# Editing a minibinder against an excisionase-family DNA-binding domain

The starting design was a 92-residue helical minibinder that lay against its target mainly through its first two helices, with some help from its fourth. That target was an excisionase-family DNA-binding domain from Actinomyces. Every structure and binding effect described here was computed, not measured.

Target sequence: MKTTSQTHHTIEASTISDEEIAVLRSAAKTLPQGSPTAILLEHIIMAVQSGHDITALTSDKDLTPNQVATLLRVSRPHVYKLMDTGLLRFHQVGKDRRVHATEVIDYIDRRERASAQMAEDLASRQADLNAVMDAAVPLSDDDIAELRS

Starting binder: SLSEIIKQFLQMLMVAEDNNYFGNEASREFLQMFVIQIEDEVEEEEEDEESKEKVEILKELLKAFKKHLDAPDEELKEIAQDIIDKLIELNR

Co-folded model of the target and the binder:
């Protein structure tokens, strides 16, 4: 994994005091309502009060497909598949595609929620799946020919 | 490994049927994300003579599922069940 000059910091929710939350809340109220900074502070406050740890990442406003691929740890063709299918929203700058950082964050959030839900559903199903896999009968040449879609 | 890829695809389809993933927009998005991931893993598998036919069949099954991901719920359920049956046979 290559690291470019990025700084990240993770804060455990339990380490942030009620006094610090009050300061953050006060600062958020002095900002124009709906400003990106005010929205960020409100999200941080809500996450901490819900007991979530926070990891802060710095990013440009728009990312290239290569930058998205690095961030998601996938290939560049994979990113193009995500954009072509509508899973990752993008816009054009000339002939080039660009992705707002918020779209990447939203994609990660949707993926993580769905992956967690599937893991829970799979856990309740695992014994049945193992039985099905163990009971499978070897394929004949005719069976293989019939698997075309 | 190829066996692990087949198992992952089978697990996803069975879980999707049991939990009505086809009738939920967020779950359909996840199924689409999952198919893209599995396609990439299949393309990265080294083919030997023993597994070459299985890889091609698996690619065809993924392509068929991907093609129908925007189909009505009942059509997608029928396609998924057909693929489940074929994946069970393939994994032997």
């Amino acid at each position: 994994m290559k690291t470019t000059s990025q700084t990240h910091h993770t804060i455990e929710a339990s380490t942030i005091s009620d006094e610090e939350i009050a300061v953050l809340r006060s600062a958020a109220k002095t900002l124009p309502q709906g400003s990106p900074t005010a929205i960020l502070l409100e999200h941080i406050i809500m996450a901490v009060q819900s007991g979530h740890d926070i990891t802060a990442l710095t990013s440009d406003k728009d990312l290239t497909p290569n930058q998205v691929a690095t961030l998601l740890r996938v290939s560049r063709p994979h990113v193009y598949k995500l954009m072509d299918t509508g899973l990752l929203r993008f816009h054009q700058v000339g002939k080039d595609r660009r992705v707002h950082a918020t779209e990447v964050i939203d994609y990660i959030d949707r993926r993580e929620r769905a992956s967690a839900q599937m893991a829970e559903d799979l856990a309740s199903r695992q014994a049945d799946l193992n039985a099905v896999m163990d009971a499978a009968v070897p394929l004949s040449d005719d069976d293989i020919a019939e698997l075309r879609s | 490994s190829l066996s692990e890829i087949i198992k992952q695809f089978l697990q996803m389809l069975m879980v999707a049927e049991d939990n009505n993933y086809f009738g939920n927009e967020a779950s359909r998005e996840f199924l689409q994300m999952f198919v893209i991931q599995i396609e990439d893993e299949v393309e990265e598998e080294e083919e030997d003579e023993e597994s070459k036919e299985k890889v091609e069949i698996l690619k065809e099954l993924l392509k068929a599922f991907k093609k129908h991901l925007d189909a009505p719920d009942e059509e997608l359920k029928e396609i998924a069940q057909d693929i489940i049956d074929k994946l069970i046979e393939l994994n032997r």

The binder's first helix followed the target from Met118 to Met133. Its second reached from the target's His78 and Lys81, across Leu87, to the stretch between Tyr107 and Met118. All edits were to the binder, and each step was compared with the current lead, initially this design.

## Step 1: Tyr21Ala + Leu61Val + Glu89Gly + Asn91Phe

With these edits, predicted binding weakened sharply, and the starting design remained the current lead. Loop residue Tyr21 had hydrogen-bonded to the target's Asp121, which an alanine side chain cannot do, and Asn91 had touched the target's Met133. Positions 61 and 89 had no steady contact. No reliable pose emerged, so the cause stayed uncertain.

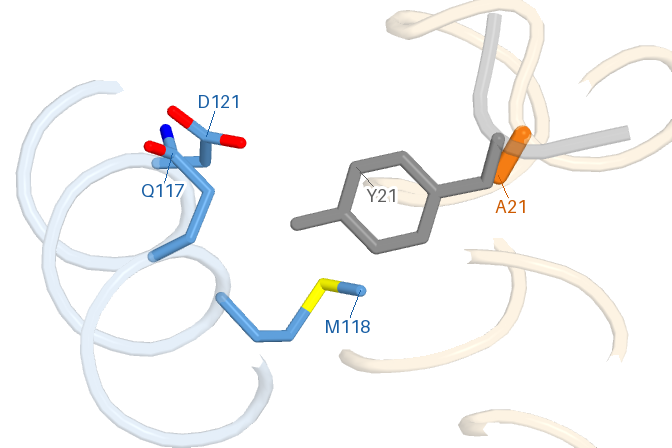
Tyr21Ala beside target Gln117, Met118 and Asp121, with the old side chain gray, the new one orange and target residues blue. These views use one predicted model apiece and draw its polar contacts as dashes; some don't hold up in repeat predictions, and the text doesn't count them.

## Step 2: Val15Ala + Met33Ile

Given this pair, predicted binding rose, and both edits were carried forward. In the first helix, Ala15 kept valine's contacts with the target's Asp121 and Leu122. In the second, Ile33 still met the target's Leu87, Tyr107 and Arg111, though not Arg110. A branched, less flexible side chain may have suited that greasy patch, but neither edit was tested alone.

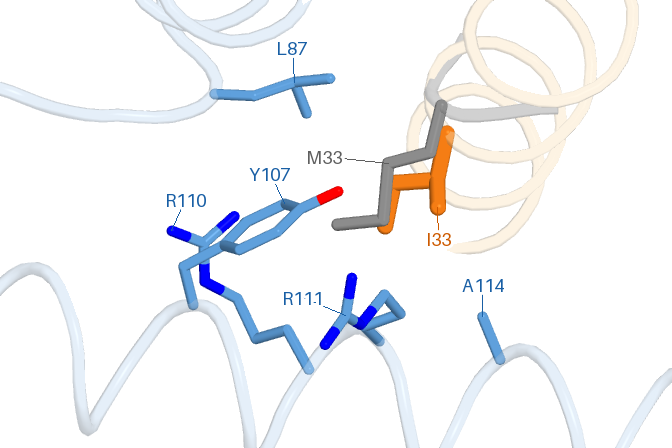
Met33Ile among target Leu87, Tyr107, Arg110, Arg111 and Ala114.

## Step 3: Leu10Ala + Ile36Leu + Ile84Val + Glu89Gln

The predicted verdict was weaker binding, and the edits were dropped. Shortening Leu10 lost the target's Leu129. Leu36 gained a backbone hydrogen bond with the target's His78 but left Thr85, while positions 84 and 89 offered little contact. The binder's Asp40 also lost its hydrogen bond to target His78 and salt bridge to Lys81, which may have contributed.

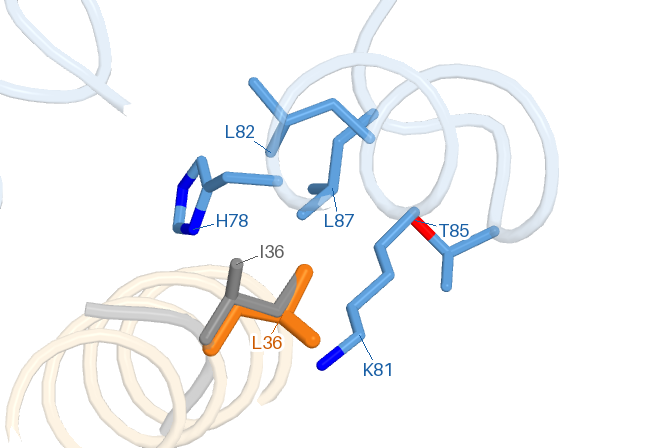
Ile36Leu near target His78, Lys81, Leu82, Thr85 and Leu87.

## Step 4: Phe30Met + Gln32Leu + Phe34Leu + Gln37Asp

With these second-helix edits, modelled binding improved, and all four joined the current lead. Met30 kept the target's Ala114 and Gln117, and Leu34 kept Ala114 and Met118 while releasing Ser115. Leu32 added the target's Thr85 to its Leu87 contact, and position 37 still only grazed the target. Aliphatic side chains may have fitted this helical surface better than rigid rings, although the credit belonged to the group.

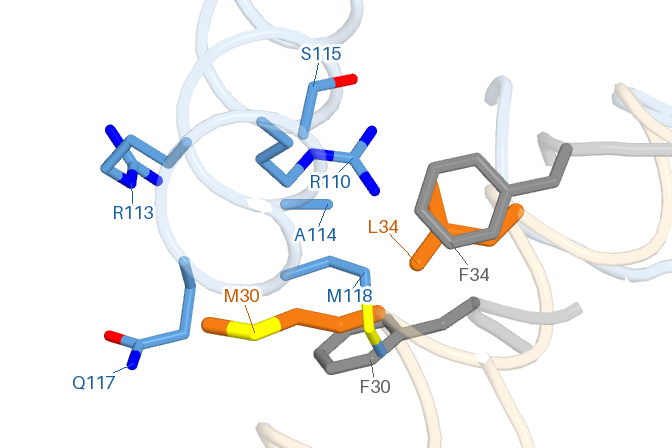
Phe34Leu and Phe30Met against target Arg110, Arg113, Ala114, Ser115, Gln117 and Met118.

## Step 5: Leu31Val + Glu50Gln + Ser51Ile + Lys52Glu

Predicted binding dropped steeply with this set, which was discarded. Position 31 lost a faint contact with the target's Met118, and the binder's Tyr21 stopped packing against target Asp121. The three edits in the third helix had no steady target contact before or after, so the contacts hardly explained so large a fall.

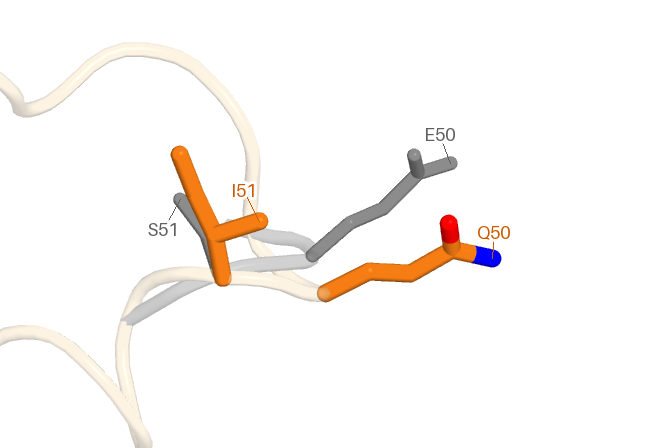
Glu50Gln and Ser51Ile, with the old binder laid onto the new pose and no target residue close enough to draw.

## Step 6: Lys7Glu + Ile36Pro + Glu49Arg + Glu50Lys

The computed verdict was far weaker binding, so the current lead stood. Lys7 had touched the target's Met133, and Ile36 had rested on His78, Lys81 and Leu82, whereas positions 49 and 50 lay off the interface. No dependable pose resulted. Proline lacks a backbone amide hydrogen and may have disrupted the second helix.

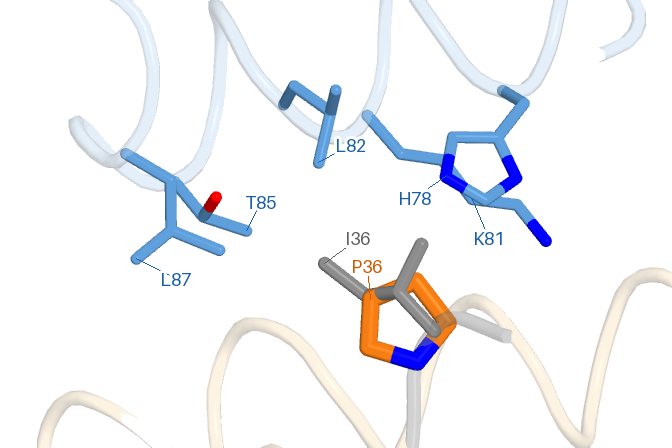
Ile36Pro, laid onto the earlier pose, near target His78, Lys81, Leu82, Thr85 and Leu87.

## Step 7: Glu43Tyr + Glu44Gln + Glu46Ala

With these edits, predicted binding weakened, and none was kept. The glutamates, around the end of the second helix, had made no steady contact. Tyr43 now reached the target's Ser75 and Pro77, and Gln44 brushed Val74 and Ser75. However, the binder's Asp40 lost its polar bonds to target His78 and Lys81, perhaps outweighing the new packing.

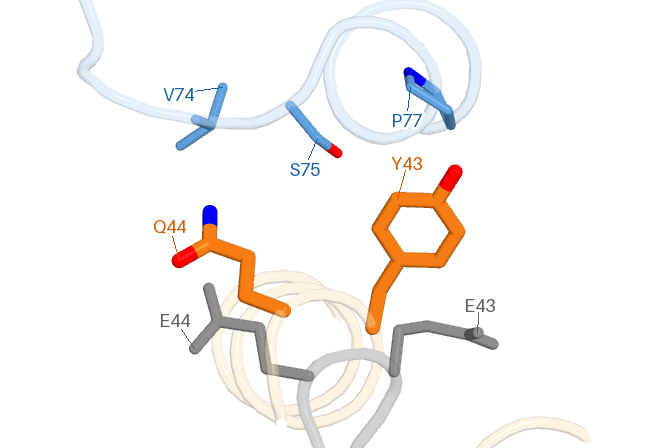
Glu43Tyr and Glu44Gln beside target Val74, Ser75 and Pro77.

## Step 8: Glu29Leu + Asp37Tyr

Given this pair, expected binding fell heavily, leaving the current lead unchanged. Glu29 had touched the target's Leu87 and formed a salt bridge with Arg110, which leucine cannot make. Tyr37 put a large ring where aspartate had only grazed the target's His78 and Arg111. Lost charge or crowding could have been responsible, but there was no trustworthy pose to inspect.

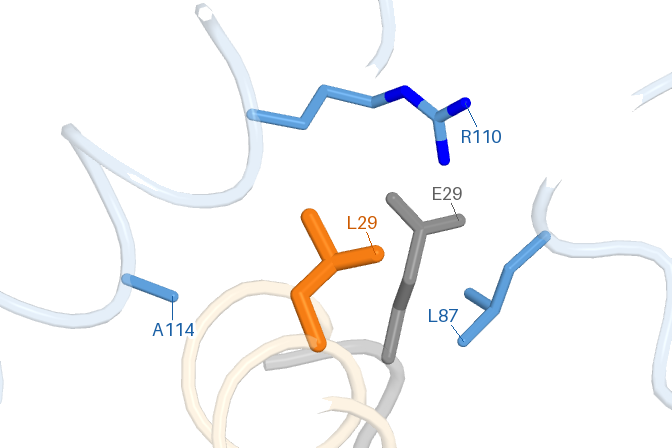
Glu29Leu, laid onto the earlier pose, near target Leu87, Arg110 and Ala114.

## Step 9: Glu17Leu + Glu43Tyr

The predicted verdict was weaker binding, and the pair was set aside. Neither position held a steady target contact before or after. The binder's Ile36 slipped off the target's Lys81, but the contacts otherwise offered no explanation.

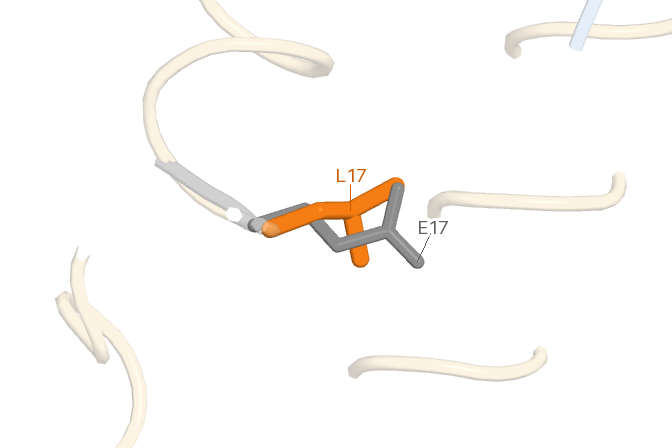
Glu17Leu, with the old binder laid onto the new pose and no target residue close enough to draw.

## Step 10: Asn19His + Leu34Phe + Ile36Trp

With these edits, modelled binding weakened greatly, and they were dropped. Each enlarged a contact residue: Asn19 had met the target's Asp121, Leu34 its Ala114 and Met118, and Ile36 its His78, Lys81 and Leu82. Tryptophan in particular may have been too bulky, though no convincing pose was available to show it.

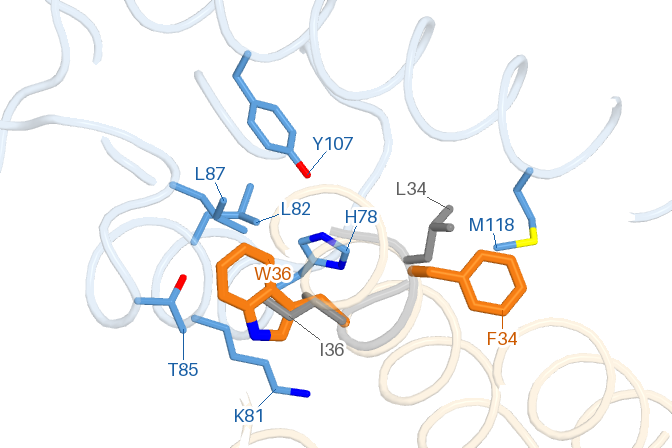
Ile36Trp and Leu34Phe, laid onto the earlier pose, with target His78, Lys81, Leu82, Thr85, Leu87, Tyr107 and Met118.

## Step 11: Asn19Gln + Leu34Phe + Asp48Glu + Asn91Ala

Predicted binding dropped sharply here, and the current lead held. Gln19 and Phe34 kept their predecessors' partners, Glu48 stayed off the interface, and Ala91 only skimmed the target's Met133. Elsewhere, the binder's Ala15 lost target Met118, and its Ile33 lost target Arg110. The larger ring at 34 might have displaced them, but this was not isolated.

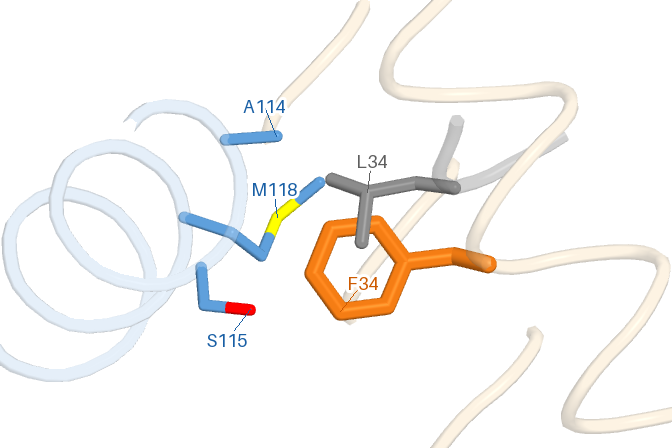
Leu34Phe against target Ala114, Ser115 and Met118.

## Step 12: Asp18Glu + Asp40Glu + Leu62Ile

The computed verdict was steady binding, and the edits were not adopted. Glu18 kept the salt bridge to the target's Arg125 but lost the packing, and position 62 stayed off the interface. The longer Glu40 traded polar bonds with the target's His78 and Lys81 for hydrogen bonds to Ser75 and its backbone, while the binder's Glu43 paired with Lys81. Gains and losses seemed to balance.

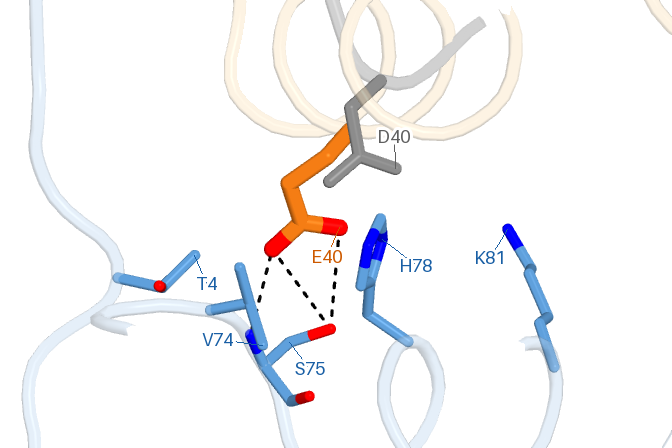
Asp40Glu near target Thr4, Val74, Ser75, His78 and Lys81.

## Step 13: Leu32Phe + Ile33Met + Lys54Trp

With these edits, predicted binding weakened markedly, and none was retained. Leu32 had rested on the target's Thr85 and Leu87, but Phe32 only brushed Leu87, suggesting a poorer fit for the ring. Met33 kept isoleucine's partners, and Trp54 scarcely reached the target's Pro138. The binder's Leu34 also lost target Ala114.

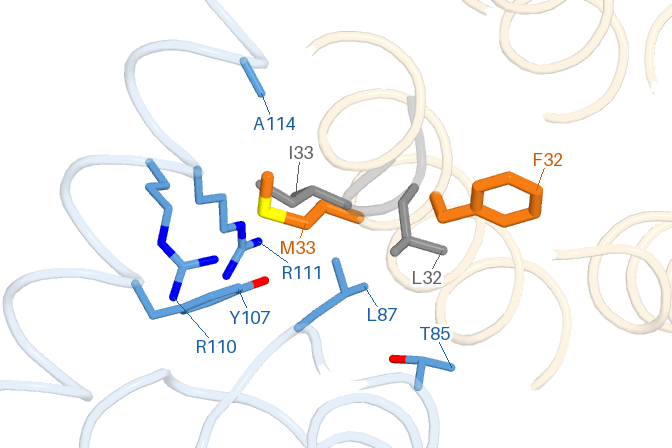
Ile33Met and Leu32Phe among target Thr85, Leu87, Tyr107, Arg110, Arg111 and Ala114.

## Step 14: Tyr21Arg + Ile36Leu + Asp40Glu

Given these edits, predicted binding rose, and the variant became the current lead. Arg21 replaced tyrosine's hydrogen bond to the target's Asp121 with a salt bridge, and leaned on Gln117 instead of Met118. Leu36 retained only the target's Lys81, while Glu40 again bonded to Ser75 and touched His78. Those two edits had appeared earlier without a gain, making the new charge pair a plausible but unproven cause.

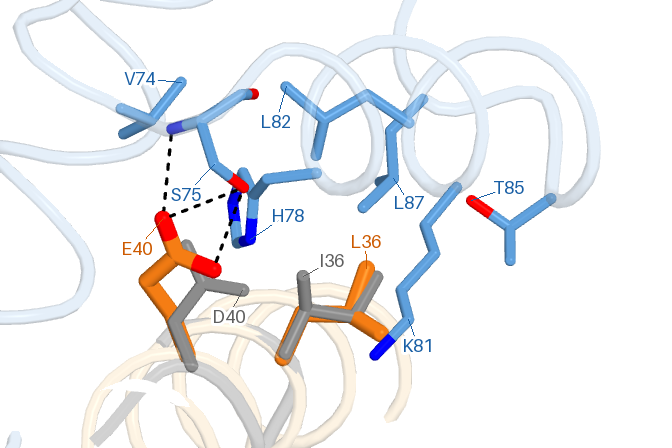
Ile36Leu and Asp40Glu near target Val74, Ser75, His78, Lys81, Leu82, Thr85 and Leu87.

## Step 15: Met14Ala + Asp37Tyr + Glu39Phe

The predicted verdict was much weaker binding, and the set was discarded. Met14 had only grazed the target's Arg125, but Glu39 had formed a salt bridge with its Lys81, impossible for phenylalanine. As in step 8, Tyr37 accompanied the removal of a salt bridge and no reliable pose emerged, so the effects could not be separated.

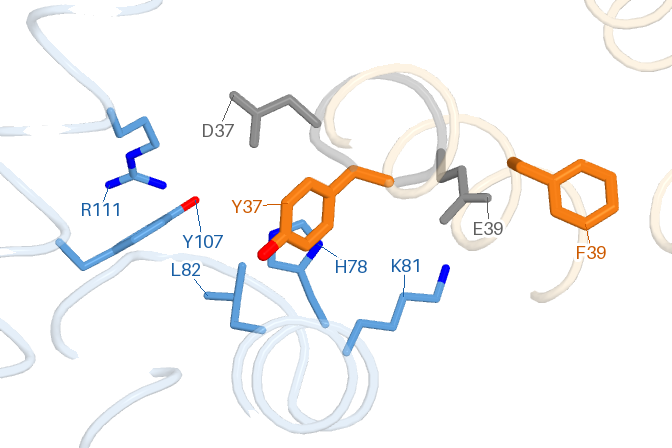
Asp37Tyr and Glu39Phe, laid onto the earlier pose, near target His78, Lys81, Leu82, Tyr107 and Arg111.

## Step 16: Glu43Tyr + Val55Ala

With this pair, modelled binding held steady, and the current lead stayed. Neither position had made a steady contact, and afterwards Tyr43 merely brushed the target's Lys81. Tyrosine here had accompanied no predicted gain in any setting.

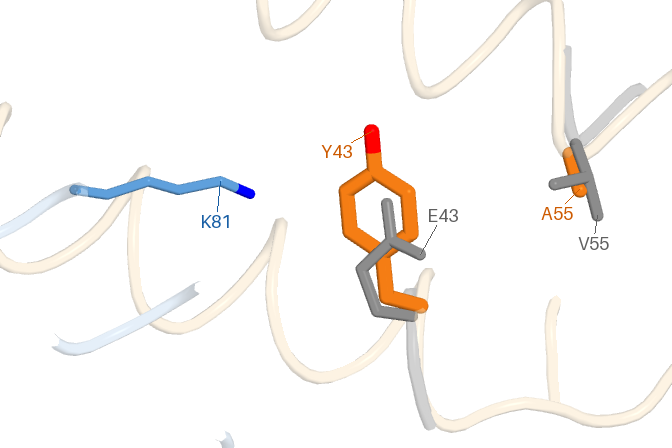
Glu43Tyr and Val55Ala, with the old binder laid onto the new pose, and target Lys81.

## The final design and what the target wanted

The best design came from step 14 and also carried the edits of steps 2 and 4. It was predicted to bind far better than the start, with a confidently modelled interface.

Final binder: SLSEIIKQFLQMLMAAEDNNRFGNEASREMLLILVLDIEEEVEEEEEDEESKEKVEILKELLKAFKKHLDAPDEELKEIAQDIIDKLIELNR

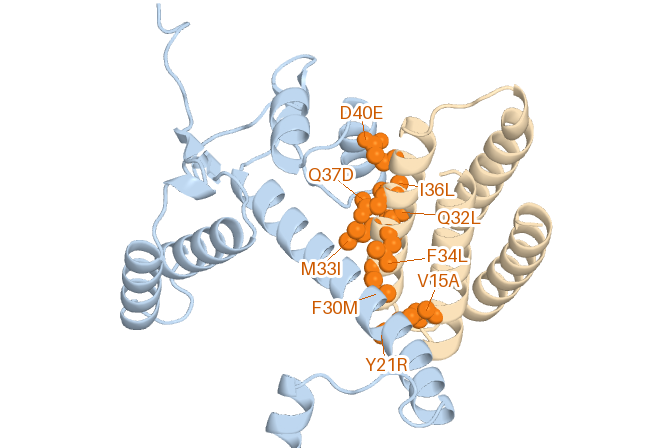
The final complex, target pale blue and binder pale orange, with side chains that differ from the start as orange spheres.

The predictions favored an aliphatic center on the binder. Met30, Leu32, Ile33 and Leu34 covered the target's Leu87 and its surface from Tyr107 to Met118, with Leu36 alongside on Lys81. From the binder's first helix, Met12 and the small Ala15 met target Met118, while Gln11 and Asn19 touched target Leu122 and Asp121, respectively.

Around that center, they favored complementary polar groups. The binder's acidic Asp18, Glu29 and Glu39 paired with the target's Arg125, Arg110 and Lys81, respectively. Its basic Arg21 met target Asp121, and its Glu40 hydrogen-bonded to target Ser75.

They disfavored variants with aromatic rings at binder positions 32, 34, 36 or 37, proline at 36, or nonpolar residues in place of Glu29 or Glu39. Because every edit came with others, these preferences remained inferences from combinations.